The surface this binder covers is formed by helices and neighbouring loops, where hydrophobic side chains lie among acidic and polar ones. It belongs to a response regulator receiver protein from Cytophagales, and the sequence shown may be one domain of it.

Target sequence: MKKVKCILLVDDDETTNIINEMLITDMDIAEHLLQARNGKEGIELLEKKFQQEQGLPDLILLDINMPVMDGFAFLEAYQQLDFPDKSAAIIVMLTTSLNPSDVERAKNAGVADYINKPLTEQSLQEILEKHVW

The starting design, a 93-residue minibinder: SRNRRTTRRIKRLVKEVEGKSLEEGKKILRKAVKVVESVIKNIRASKRQKRFFRKLLKVVKEKIKSDDPKWQKVAVWLLETIAIGFEEIMDSN

All structures and mutation effects described here come from a model's predictions, not from measurements. Each variant is made from the current lead, initially the starting design, and compared with it.

## Q49->G

What happens when Q49, in the binder's third helix, becomes glycine? The glutamine only grazes target E121. The mutation is predicted to be deleterious, and the model cannot place the variant reliably. So faint a contact explains little, though glycine may destabilize the helix.

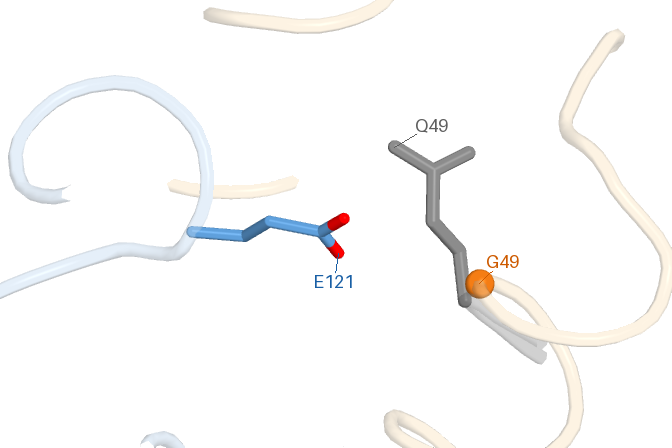
Q49->G beside target E121, with the old side chain in gray, the new residue in orange and the target's residues in blue. Dashes in these pictures mark polar contacts in a single prediction; a bond that most other predictions lack is treated as absent in the text.

## F52->M

Can methionine stand in for binder F52? This helix 3 ring rests against target M22, L23 and D26. The variant is far less likely to bind, by the model, and has no dependable pose. A flexible chain probably cannot cover this patch as a broad ring does.

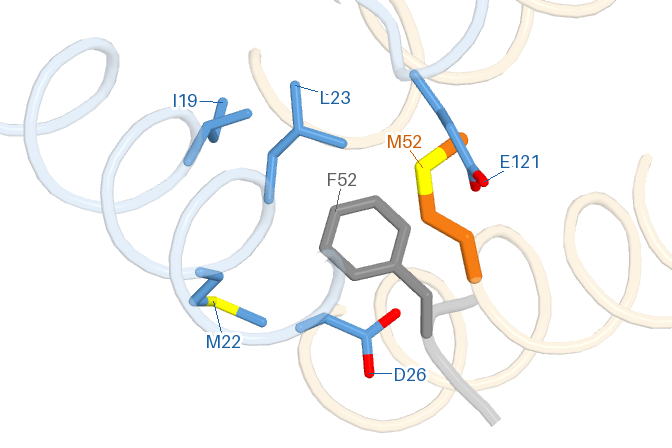
F52->M among target I19, M22, L23, D26 and E121.

## L56->S

How does serine fare in place of binder L56? The leucine, a turn further along helix 3, touches target M22. The change is predicted to be deleterious, and the binder's placement becomes uncertain. Serine is probably too small and polar to cover the methionine.

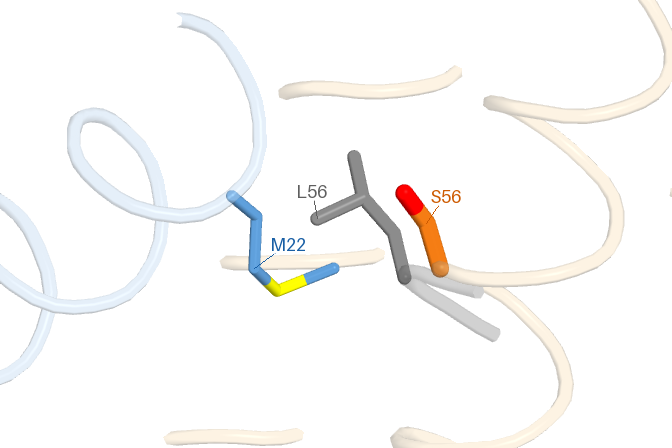
L56->S next to target M22.

## E88->V

What if E88, in the binder's fourth helix, becomes valine? The glutamate lies against target T120 and hydrogen bonds to it. The prediction is strongly deleterious, with no trustworthy arrangement of the complex. Valine's side chain cannot make that bond, which may explain the drop.

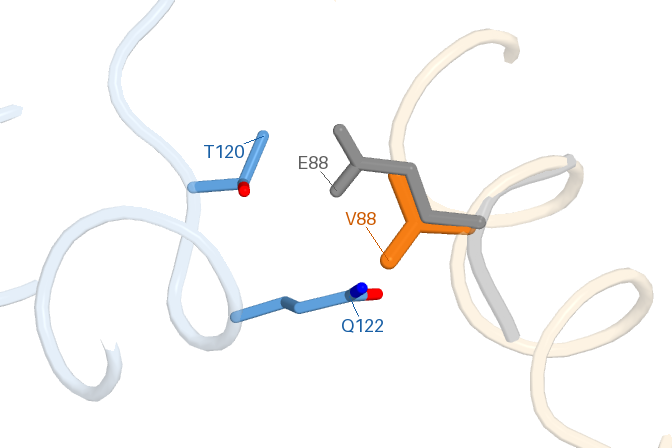
E88->V near target T120 and Q122, with the variant overlaid on the earlier design's pose.

## W71->Q

What does glutamine do in place of binder W71? This helix 4 tryptophan only brushes target E14. By the model, the variant is far more likely to bind, and it becomes the current lead.

Q71 also makes scant contact with E14, but other residues adjust. Binder K63 gains a salt bridge to target E14, and binder W77 reaches target T96. Binder K55 trades its salt bridge with target D26 for contact with target M22, which binder V59 leaves. Removing a bulky ring may let the helices settle better.

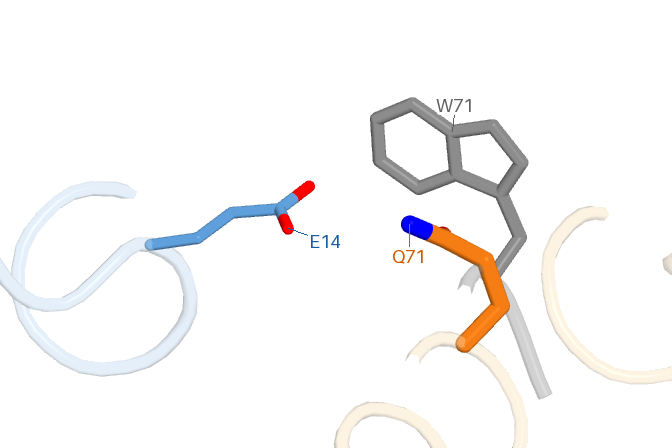
W71->Q beside target E14.

## L56->K

How does lysine compare with binder L56, which leans on target M22? The mutation is predicted to be strongly deleterious, and no reliable pose emerges. A likely cause is the cost of placing a charge against a hydrophobic surface.

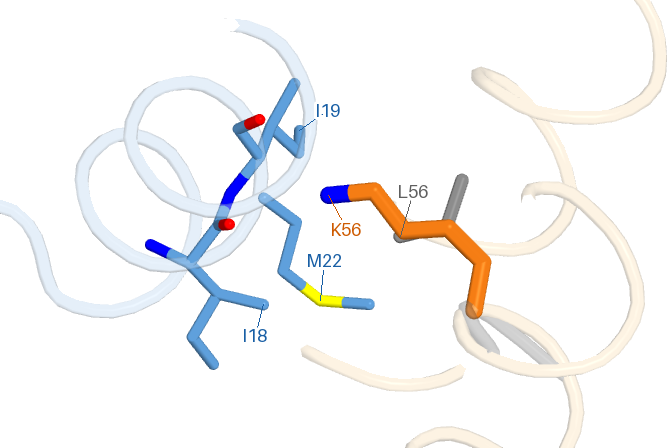
L56->K near target I18, I19 and M22, with the variant superimposed on the earlier design's pose.

## L56->Q

What about uncharged glutamine where binder L56 meets target M22? This variant is less likely to bind, by the model. Q56 still touches M22, but binder K63 loses its salt bridge to target E14 and binder L78 leaves target T15, while binder K55 and V59 return to their starting partners. A polar amide seems to suit this spot less well than leucine.

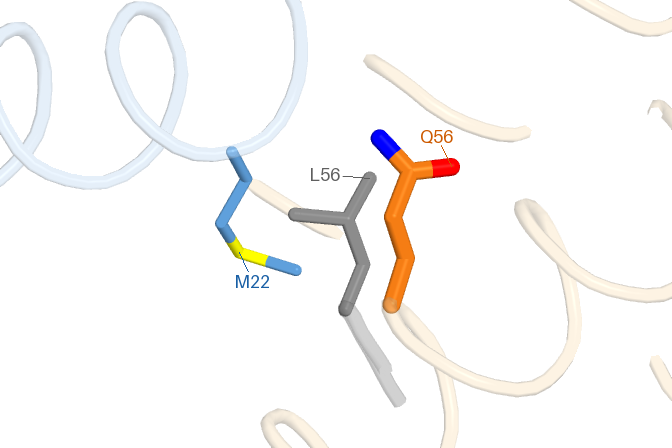
L56->Q next to target M22.

## W77->Y

What follows when binder W77 becomes tyrosine? From helix 4, the tryptophan contacts target T15, T96 and K117. The swap is predicted to be deleterious. Y77 lies against target I19 and P118 instead, binder K55 and L56 lose target M22, and the binder's K63 salt bridge disappears. The relocated ring may shift helix 3 out of position.

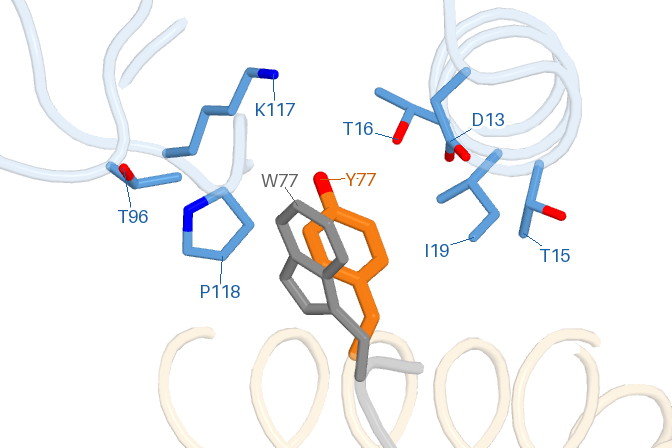
W77->Y among target residues including T15, I19, T96, K117 and P118.

## W77->E

And if binder W77, with its contacts to target T15, T96 and K117, becomes glutamate? The variant is more likely to bind, by the model, and takes over as the current lead. E77 touches T15 and hydrogen bonds to it, while binder Q71 gains a hydrogen bond to target E14. These bonds apparently outweigh the nearby like charge of target D13.

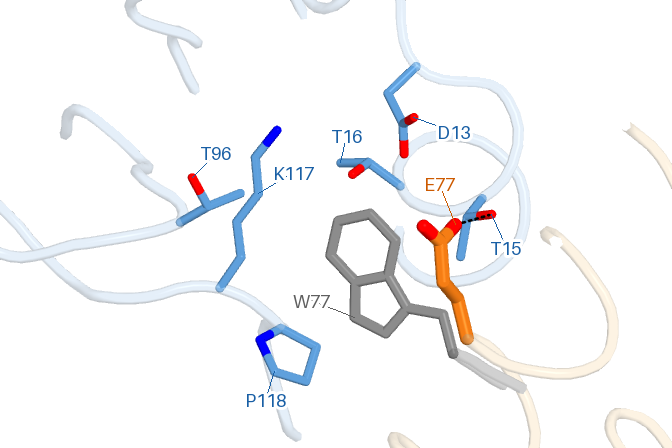
W77->E among target D13, T15, T16, T96, K117 and P118.

## L56->Y

How does a tyrosine ring do in place of binder L56, against target M22? The model makes this variant far less likely to bind. Y56 keeps the M22 contact and binder V59 joins it, but binder K55 loses it and binder Q71 loses its bond to target E14. The ring may be too bulky for a space that fits leucine.

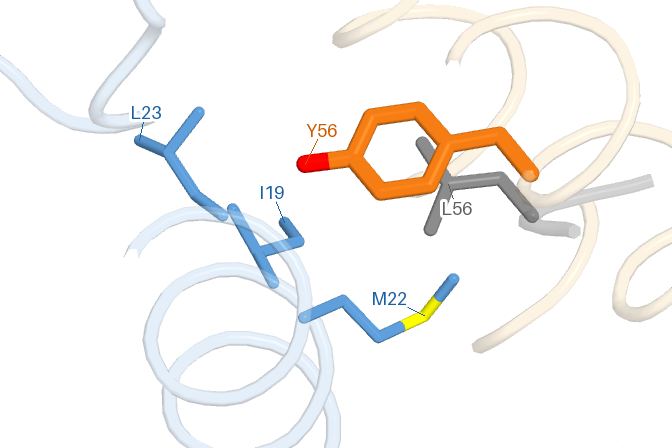
L56->Y near target I19, M22 and L23.

## E77->L

What is the effect of leucine at binder position 77? The glutamate there hydrogen bonds to target T15 and sits close to acidic target D13. The mutation is predicted to be deleterious. L77 touches T15 without the bond, and binder V59 displaces binder K55 as a contact of target M22. The hydrogen bond seems to be worth more than relief from charge repulsion.

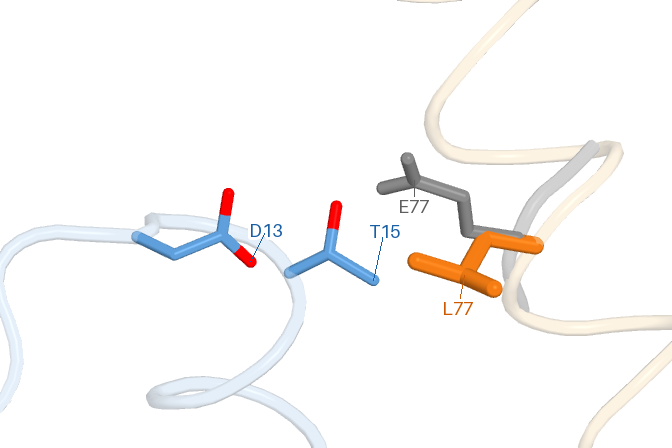
E77->L beside target D13 and T15.

## R44->K

Does it matter whether binder R44 becomes lysine? This loop residue has no consistent contact with the target. The exchange is predicted to be neutral, so the current lead keeps arginine. K44 finds no lasting partner either, and the positive charge is preserved, which probably explains the similar result.

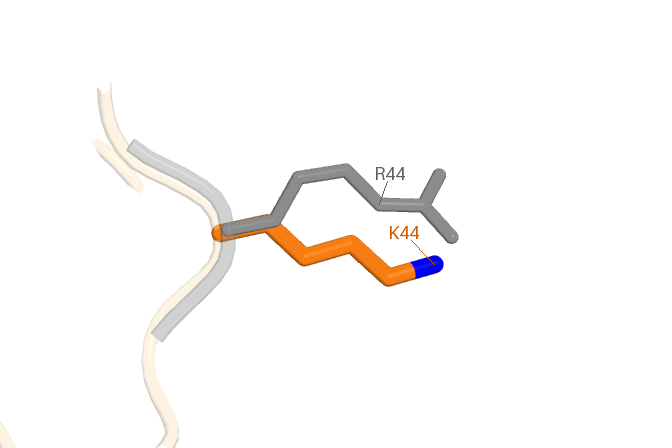
R44->K, with no target residue close enough to be drawn.

## T81->S

What comes of trimming binder T81 to serine? The threonine, in helix 4, sits against target I19 and P118. The mutation is predicted to be beneficial and is carried forward. S81 touches the same two residues, so the contacts do not explain the gain. Losing a methyl group may ease a tight fit, and serine is somewhat better tolerated in helices.

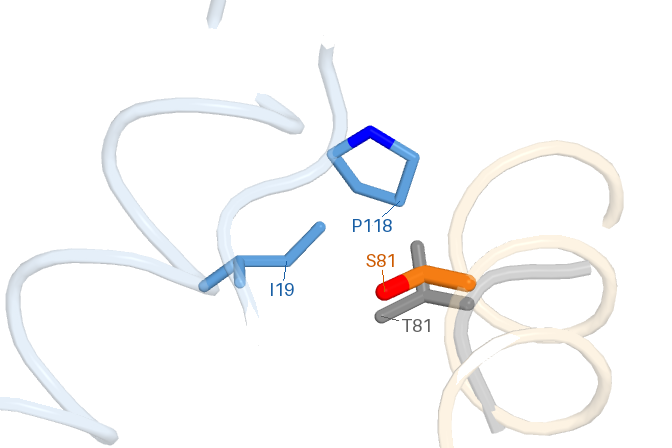
T81->S beside target I19 and P118.

## F52->Y

How does the design respond when binder F52, lying across target M22, L23 and D26, becomes tyrosine? It is more likely to bind, by the model, and this variant is now the current lead. Y52 retains all three contacts, binder R48 now also presses against D26, and binder Q49 hydrogen bonds to target E121. The ring probably preserves the packing, while its hydroxyl may suit the acidic edge of the patch.

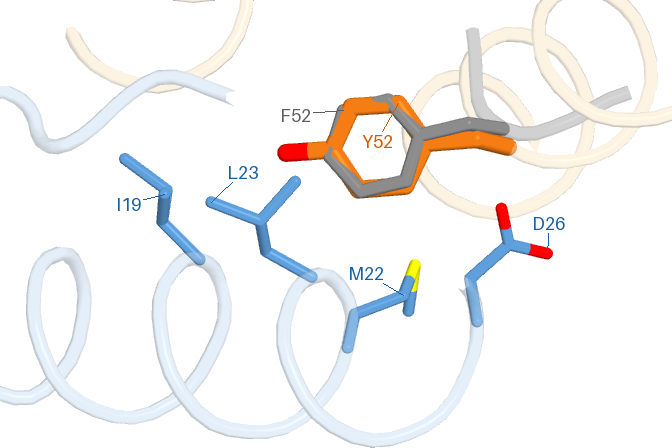
F52->Y among target I19, M22, L23 and D26.

## E88->L

Can leucine take the place of binder E88? The glutamate hydrogen bonds to target T120 and contacts both it and target Q122. The change is predicted to be strongly deleterious. L88 keeps only the packing against T120, and the new contacts of binder R48 and Q49 vanish. As with valine, the loss of a hydrogen-bonding side chain is the likely cause.

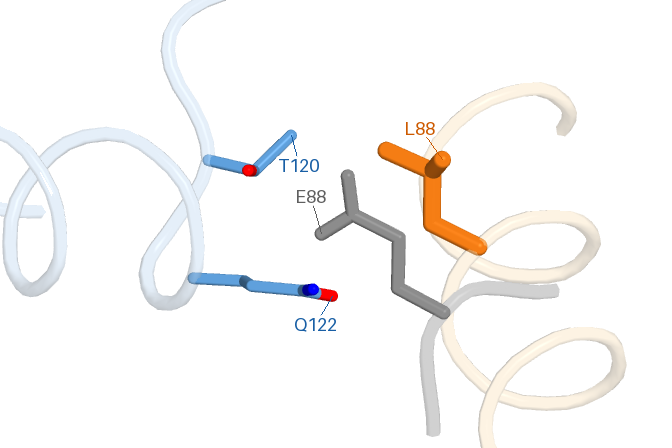
E88->L near target T120 and Q122.

## V59->L

What if binder V59, which meets target I18 from helix 3, grows to leucine? By the model, the variant is less likely to bind. L59 still touches I18, but binder L78 no longer does, and binder Q71 loses its hydrogen bond to target E14. The longer side chain may crowd helix 4 away.

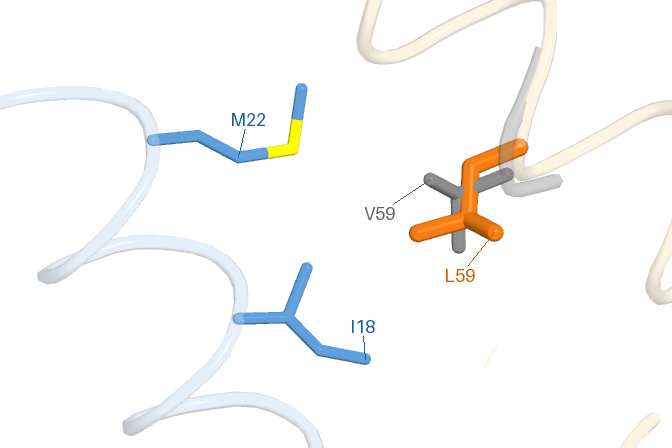
V59->L beside target I18 and M22.

## The resulting design

The best design overall carries W71->Q, W77->E, T81->S and F52->Y. By the model, it is far more likely to bind than the starting design, and its interface is predicted with confidence.

Final sequence: SRNRRTTRRIKRLVKEVEGKSLEEGKKILRKAVKVVESVIKNIRASKRQKRYFRKLLKVVKEKIKSDDPKQQKVAVELLESIAIGFEEIMDSN

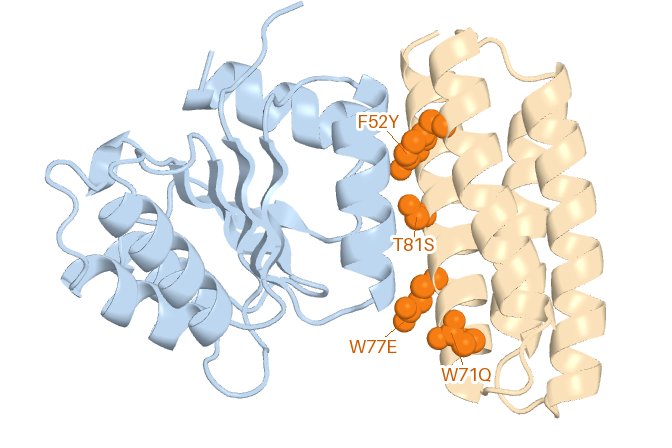
The whole final complex, with the target in pale blue, the binder in pale orange and side chains that differ from the start as orange spheres.

## What does this target want from a binder?

The predictions favor two helices fitted closely over the target's hydrophobic patch. On binder helix 3, that means an aromatic ring at 52, preferably tyrosine, across target M22 and L23, leucine at 56 against M22, and valine at 59 against target I18. On helix 4, binder L78, a small serine at 81 and I84 together cover target I18, I19 and P118.

Around this core, the predictions favor polar partners. Binder R48 and R51 form salt bridges with target D26, binder R48 and Q49 engage target E121, and binder K63 and Q71 meet target E14. Binder glutamates at 77 and 88 hydrogen bond to target T15 and T120, respectively.

In the binder, the model argues against glycine at 49, methionine at 52, polar, charged or bulky replacements at 56, leucine at 59, tryptophan at 71, and aromatic or hydrophobic alternatives to glutamate at 77. It also strongly disfavors trading the glutamate at 88 for valine or leucine.